Mutating a minibinder against the ribonuclease P protein component

A phenylalanine, the second of an adjacent pair on a beta strand, stands out among the lysines and arginines of this site on the target, the protein component of ribonuclease P.

Target sequence: MLAKKYRLTRQNDFDKVFKNGRSFFNKEVGVKYANNDLDYSRFGFVVSNKISKKATERNKIKRRLREVIRLDFPKIKKGVDTVVVARTGIGELGYKEIEERVITCLKRLRLLN

Starting minibinder, 87 residues: MRIVRVVTDFDVGGRRERRVRATIREAARDAVAFARSVDRLMGDVEASVVWTIHYDDGTFEQYHPTKRKSEPGSFADHIRRNLPTNQ

Folding the sequences together gives this model.
Amino acid sequence: MLAKKYRLTRQNDFDKVFKNGRSFFNKEVGVKYANNDLDYSRFGFVVSNKISKKATERNKIKRRLREVIRLDFPKIKKGVDTVVVARTGIGELGYKEIEERVITCLKRLRLLN
Amino acid sequence: MRIVRVVTDFDVGGRRERRVRATIREAARDAVAFARSVDRLMGDVEASVVWTIHYDDGTFEQYHPTKRKSEPGSFADHIRRNLPTNQ
């Protein structure tokens, strides 16, 4: 799993990414990022109630998004705080399709080495 | 992917304006001009610019080139350094 030091958990850190960051969105996912002052990157995941009213479904989606980041972690640029955002339509996708959507966002934002 | 429109949202002192352009270049010109006008204001006025670039496949990109007060230089220079690039 993704180690705790690489996770965004505090609201203030999320707010900085949302307020100051760059982002790219497709239909099912979006990625937002901002430079941080660290020598490593941190990741957060957002799945709103608009995606699903069931917490179990939201947690499942969040777990899949986290796994995509964990598996592709070595390829991701250092020194950024990144938030992966689920959008309407993500529930129709299998894991491989979710990975492709996230990777596309990361490439578009130049976050892959 | 082709850009179909660029939306710029301006905010100065809580007053909001939206402008739609066909190109990044036009939107960047607007944002620099806005930032220069903000740089000429006396006192601490909060201002922001948000670009949203819409592509023909329904994807979009968003930039929030907000300058922190602690950062050196003008708001206009900050905008120039953070222009969207279409690579």

Every structure and binding outcome here is computed, and none has been checked by experiment.

In the starting model, the binder's fourth strand runs alongside the target strand, with binder F60, Q62 and H64 making backbone hydrogen bonds to target F25, S23 and G21, respectively. All mutations are in the binder. Each mutant is made from, and compared with, the working design, meaning the best so far, and its mutations carry forward only where stated.

Q: Binder N82, in the second helix, has no steady contact with the target. For the N82F mutant, in which direction does binding change, if at all?

A: Upward: predicted binding improves, and N82F is kept. The ring rests against target N20 and R22, probably giving the helix a foothold beside the paired strands. Nearby contacts shift too: binder E46 gains a salt bridge to target K19, while binder Y63 loses its hydrogen bond to target R22.

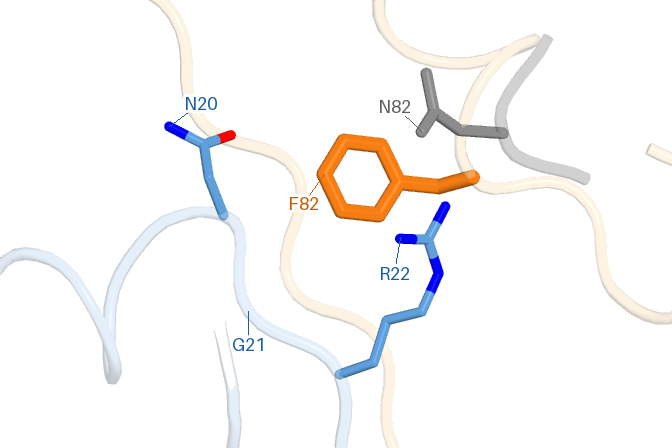
N82F is shown with the old side chain in gray, the new one in orange, and target N20, G21 and R22 in blue. In every panel, a dashed line is a polar contact in that particular model; the text goes by what most predictions agree on, which may be fewer bonds.

Q: Binder Q62, in the fourth strand, pairs its backbone with target S23. Does Q62D do anything to binding?

A: Yes, it greatly weakens predicted binding, and the binder can no longer be placed reliably. Aspartate is a poor strand former and may unsettle the pairing, though there are no dependable contacts to confirm this.

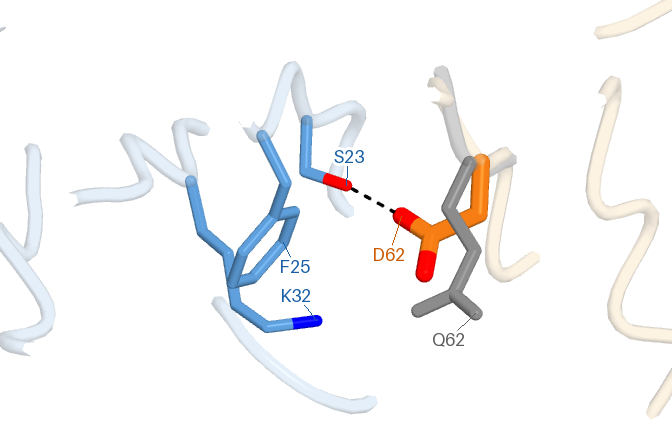
Q62D is shown with target S23, F25 and K32.

Q: Binder P65, further along that strand, only grazes target N20. Is it true, as a colleague thinks, that P65L binds more poorly than the working design?

A: No, it is predicted to bind more strongly, and P65L is kept. The leucine merely brushes target K19 and N20, but binder H64 now packs against target F18, and binder T66 pairs its backbone with target K19. Removing proline plausibly lets the strand pairing extend, outweighing losses that include binder E46's salt bridge.

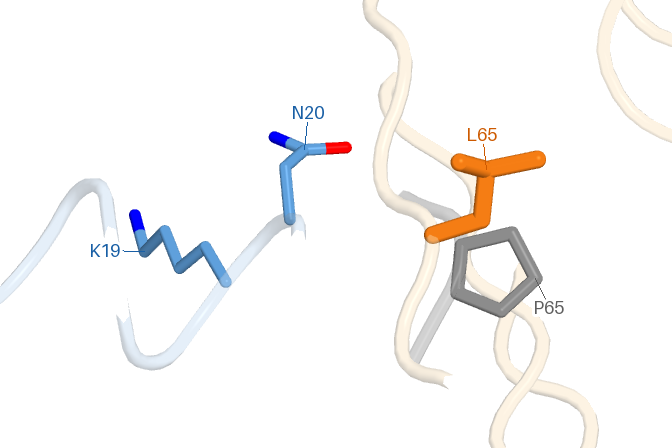
P65L is shown with target K19 and N20.

Q: Binder T66, in the fourth strand, packs against target K19 and hydrogen-bonds with K19 and N20, while binder F82 now rests on target G21. Is T66N+F82D harmful or helpful to the complex?

A: Harmful, by the prediction. The asparagine loses the hydrogen bonds to target K19, the aspartate finds no steady partner, and binder H64 stops packing against target F18. Either mutation could be responsible.

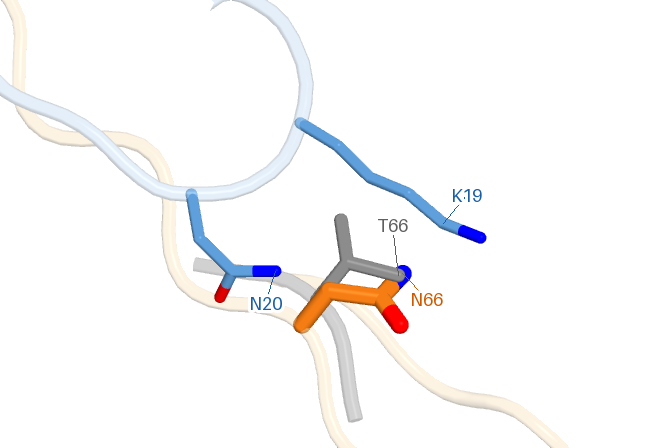
T66N is shown with target K19 and N20.

Q: Binder E61, in the fourth strand, lies against target F24, and binder F82 against target G21. Which way, if any, does E61Q+F82Y move binding?

A: Downward: predicted binding deteriorates. The glutamine only skims target S23, F24 and L109, and the tyrosine trades packing for hydrogen bonds to the backbone of target G21 and R22. Those bonds may not repay the cost of displacing water, but this mutant alone cannot apportion the blame.

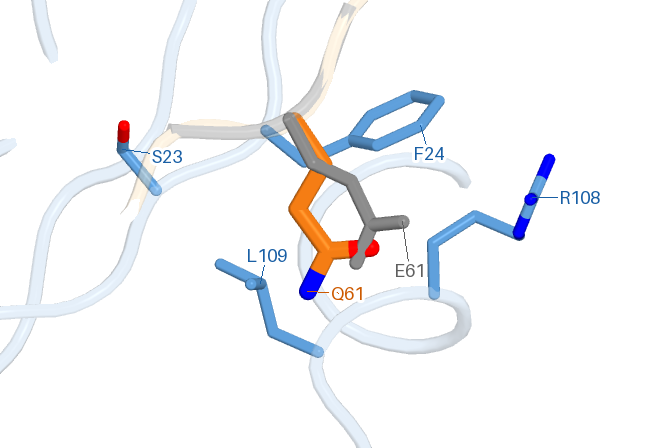
E61Q is shown with target S23, F24, R108 and L109.

Q: Binder N86 sits in a loop near the chain's end, without a lasting target contact. Does N86H affect binding at all?

A: Not really, it is predicted to be neutral. The histidine also finds no partner, so the position probably lies too far from the interface to matter.

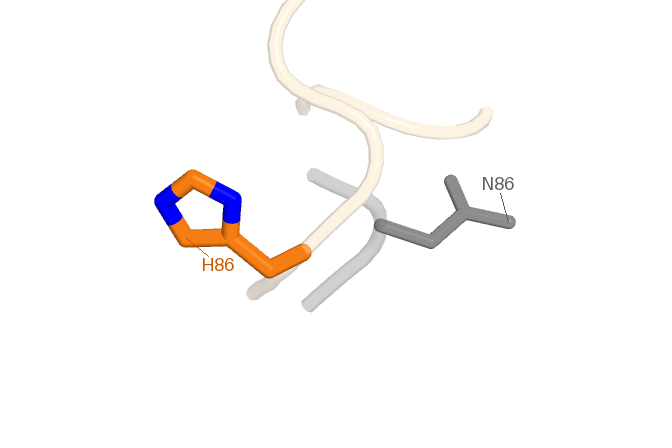
N86H is shown with the old binder laid onto the new pose and no target residue near enough to draw.

Q: Binder M1, at the start of the chain, leans on target R108, and binder E61 on target F24. A colleague expects M1W+E61Q to bind more poorly. Is that so?

A: No, predicted binding is comparable. Tryptophan takes over the packing against target R108. The glutamine makes only light contact, but binder Y55 now packs against target F24, which may compensate.

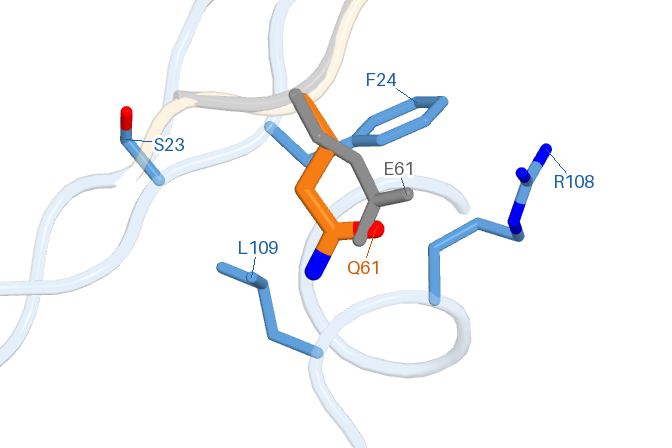
E61Q is shown beside target S23, F24, R108 and L109.

Q: Binder T66 holds target K19 through packing, backbone pairing and a side-chain hydrogen bond, and its backbone also bonds to target N20. Does T66I harm or help the complex?

A: It harms the modelled complex. Only the bond to target N20 survives, and binder H64 loses its packing against target F18. Isoleucine is branched like threonine but bulkier and without a hydroxyl, so it probably fits less well beside target K19.

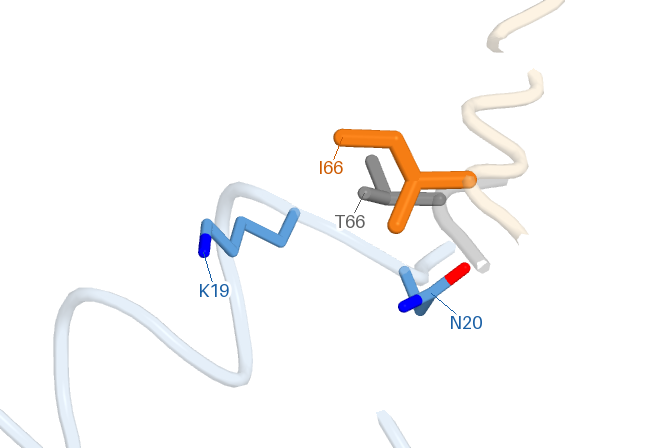
T66I is shown with target K19 and N20.

Q: Binder F60 pairs its backbone with target F25 and lays its ring against target F25 and R87. What is the direction of any change in binding with F60V?

A: Steeply downward: predicted binding is far worse. The backbone bond remains, but both packing contacts vanish. Valine suits a strand, so the likely problem is the missing ring, whose broad face can meet both a phenylalanine and an arginine.

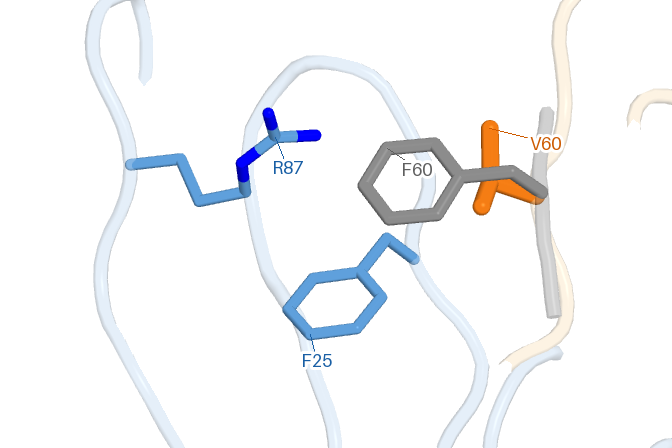
F60V is shown with target F25 and R87.

Q: Binder T59, early in the fourth strand, sits against target F24 and N26. Does T59L make any difference to binding?

A: Yes, it weakens predicted binding severely. Leucine touches the same two residues, and the loss of packing between binder H64 and target F18 hardly explains so large a drop. Perhaps the small, branched threonine supports the strand better.

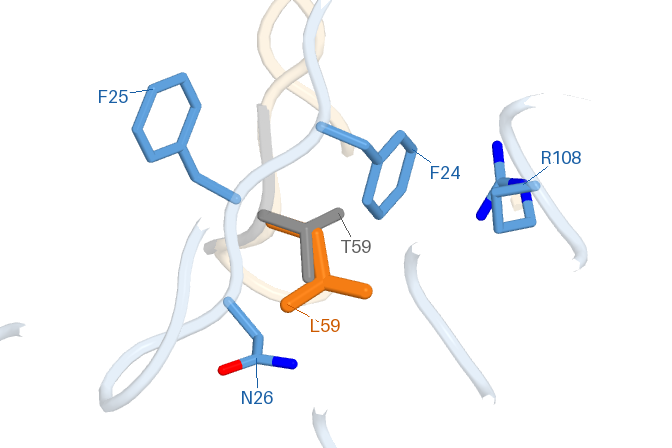
T59L is shown with target F24, F25, N26 and R108.

Q: Binder Q62 pairs with target S23, and its neighbor Y63 lies along target R22. Is a colleague right that Q62Y+Y63W binds more poorly?

A: Yes, and the predicted loss is large. Both contacts persist and the new tyrosine even reaches target F25, although binder H64 stops packing against target F18. The contacts explain little here; two enlarged side chains may strain the fit.

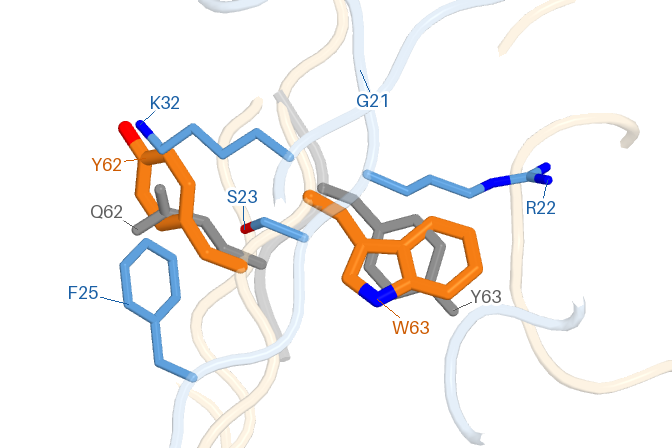
Q62Y+Y63W is shown with target G21, R22, S23, F25 and K32.

Q: Binder Q62 holds target S23 through its backbone. Is Q62F harmful or helpful?

A: Very harmful in the prediction, which yields no trustworthy arrangement of the complex. Phenylalanine is usually comfortable in strands, so strand preference cannot be all that matters here. Glutamine's slim, flexible, polar side chain may simply fit better.

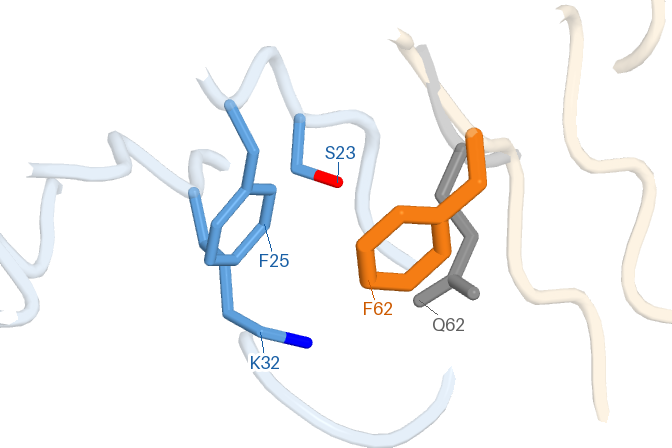
Q62F is shown with target S23, F25 and K32.

Q: Binder E61 packs against target F24. For E61Q on its own, which way does binding move, if either?

A: Neither way: predicted binding is about the same. The glutamine lightly touches target S23, F24, R108 and L109, so the negative charge appears dispensable. This also points to F82Y as the likelier cause of the loss with E61Q+F82Y.

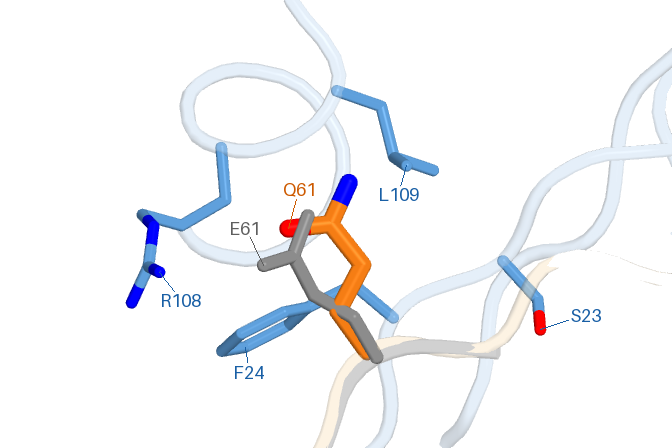
E61Q is shown near target S23, F24, R108 and L109.

Q: Binder M1 contacts target R108, and binder F82 covers target G21. Does M1H+F82Q do anything to binding?

A: Not really, the computed effect is neutral. The histidine just grazes target R108, the glutamine has no steady contact, and binder E61 leaves target F24. A regained hydrogen bond from binder H78 to target N20 may offset these losses, so the ring at binder position 82 seems not to be essential.

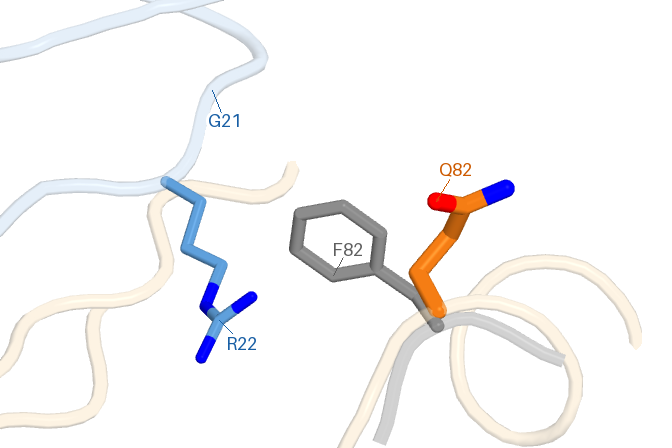
F82Q is shown with target G21 and R22.

Q: With binder Q62 paired to target S23 and binder F82 on target G21, a colleague thinks Q62P+F82W binds more poorly. Is that true?

A: Yes, predicted binding is far poorer, with no reliable placement of the binder. Proline lacks the backbone NH used in strand pairing, making it the natural suspect, although the bulky tryptophan may contribute.

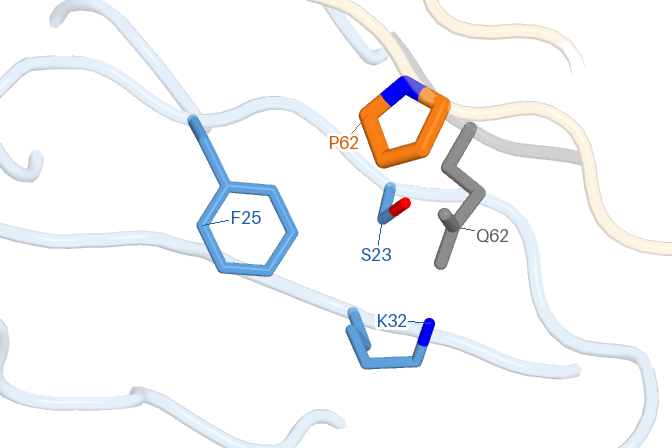
Q62P is shown with target S23, F25 and K32.

Q: The ring of binder F60 meets target F25 and R87. Is F60Y harmful or helpful to the complex?

A: Neither; it is predicted to be roughly neutral. Tyrosine preserves both packing contacts and the backbone bond. Set beside F60V, this suggests that the aromatic ring is what counts and that an added hydroxyl is tolerated.

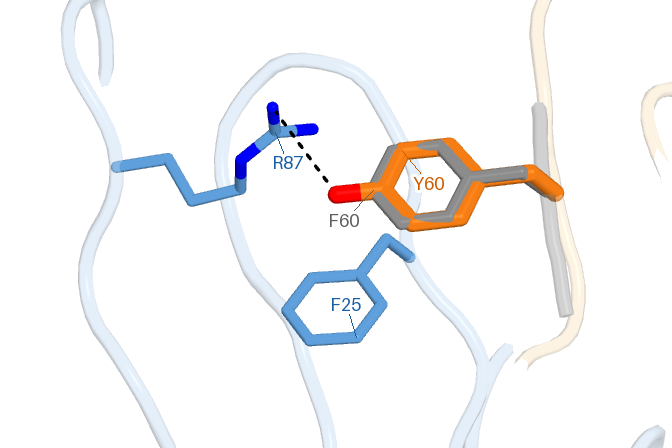
F60Y is shown with target F25 and R87.

Q: Binder Y63 lies along target R22. Binder H64 packs against target F18 and K19, bonds to the backbone of F18, and pairs with target G21. In which direction, if any, does Y63H+H64S shift binding?

A: Upward: predicted binding improves, and both mutations are kept. The new histidine still packs against target R22, while the serine retains only the backbone pairing with target G21. Fewer contacts do not explain a gain. Smaller side chains may let the strands settle together, but neither mutation can be credited alone.

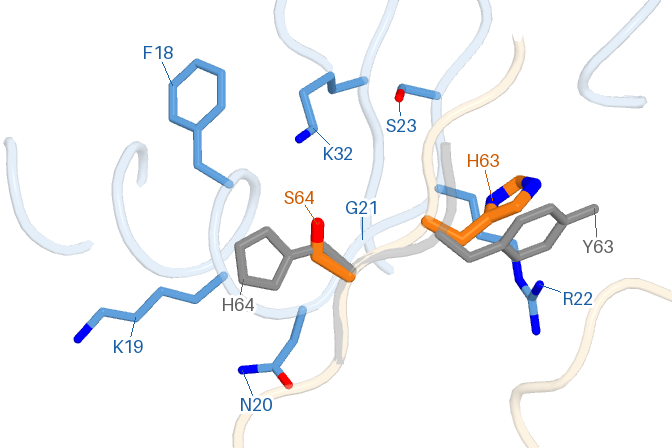
Y63H+H64S is shown with target F18, K19, G21 and R22, among others.

Q: In this working design, binder Q62 still pairs with target S23. Does Q62Y alone change binding at all?

A: Yes, it weakens predicted binding. The pairing holds, and binder H63 and S64 even gain hydrogen bonds to the target backbone, so the contacts do not account for the loss. As with Q62F, a ring seems to suit this position less well than glutamine.

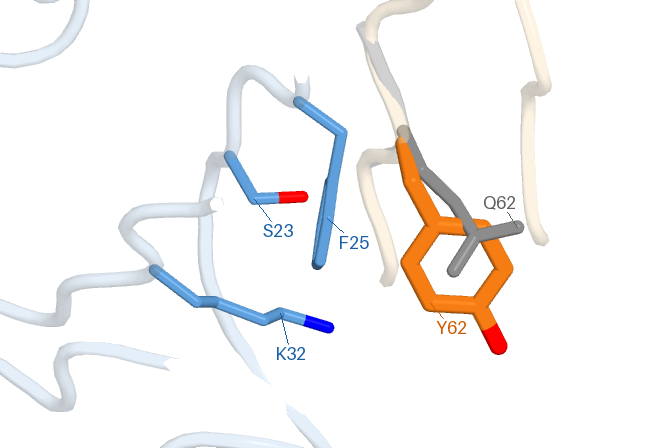
Q62Y is shown with target S23, F25 and K32.

Q: Binder T66 packs against target K19 and hydrogen-bonds with K19 and N20, while binder L83, in a loop, brushes target R22. Does T66M+L83A bind more poorly, as a colleague thinks?

A: No, it is predicted to bind more strongly, and both mutations are kept. Methionine gives up the hydrogen bond to target K19 but retains the packing there and the backbone bond to target N20. The alanine makes no steady contact, and binder H63 gains a hydrogen bond to target R22. Flexible methionine may follow the lysine better than isoleucine does, or trimming the leucine may free the arginine; the two effects cannot be separated.

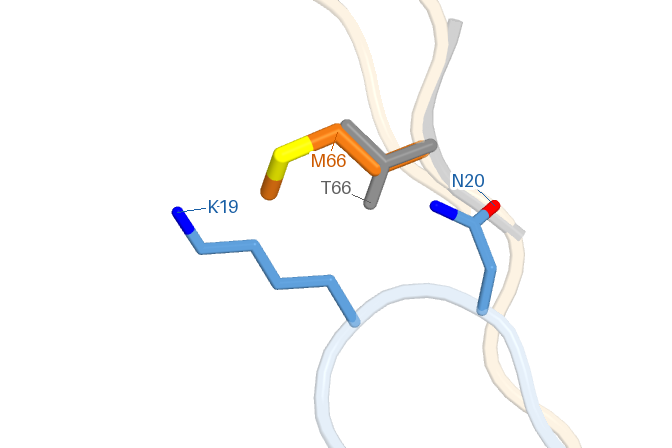
T66M is shown with target K19 and N20.

The best design overall is Y63H+H64S+P65L+T66M+N82F+L83A. It has a confidently modelled interface and is predicted to bind far better than the starting design.

Final sequence: MRIVRVVTDFDVGGRRERRVRATIREAARDAVAFARSVDRLMGDVEASVVWTIHYDDGTFEQHSLMKRKSEPGSFADHIRRFAPTNQ

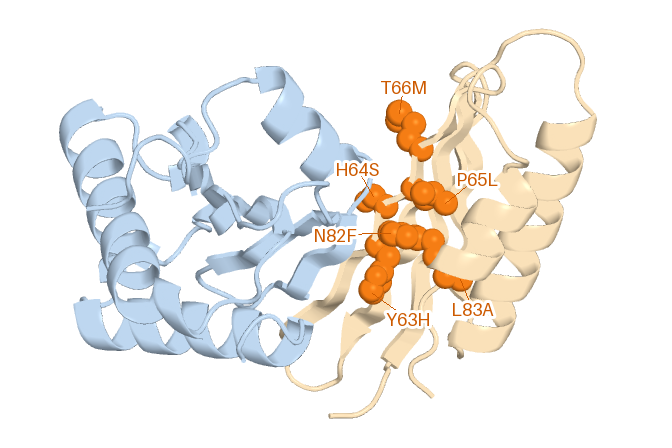
The whole final complex is shown with the target in pale blue, the binder in pale orange, and side chains that differ from the start as orange spheres.

Against this target, the predictions favor a binder strand whose positions 60, 62 and 64 pair with the backbone of target F25, S23 and G21. Along that strand they favor threonine at 59, phenylalanine or tyrosine at 60 to meet target F25 and R87, and glutamine at 62. Histidine at 63, facing target R22, does well together with a small serine at 64. Leucine is preferred to proline at 65, and position 66 suits a side chain that lies against target K19, either threonine or, alongside alanine at 83, methionine. Phenylalanine at binder position 82 adds packing over target G21 and R22. Binder positions 1, 61 and 86 tolerate the changes tried.

The predictions disfavor leucine at binder position 59, loss of the ring at 60, isoleucine at 66, probably tyrosine at 82, and every replacement tried at 62. Although the site is rich in positive charge, neither mutant that adds an aspartate is predicted to help. What the models favor most is undisturbed strand pairing, with aromatic packing against target F25 and R87.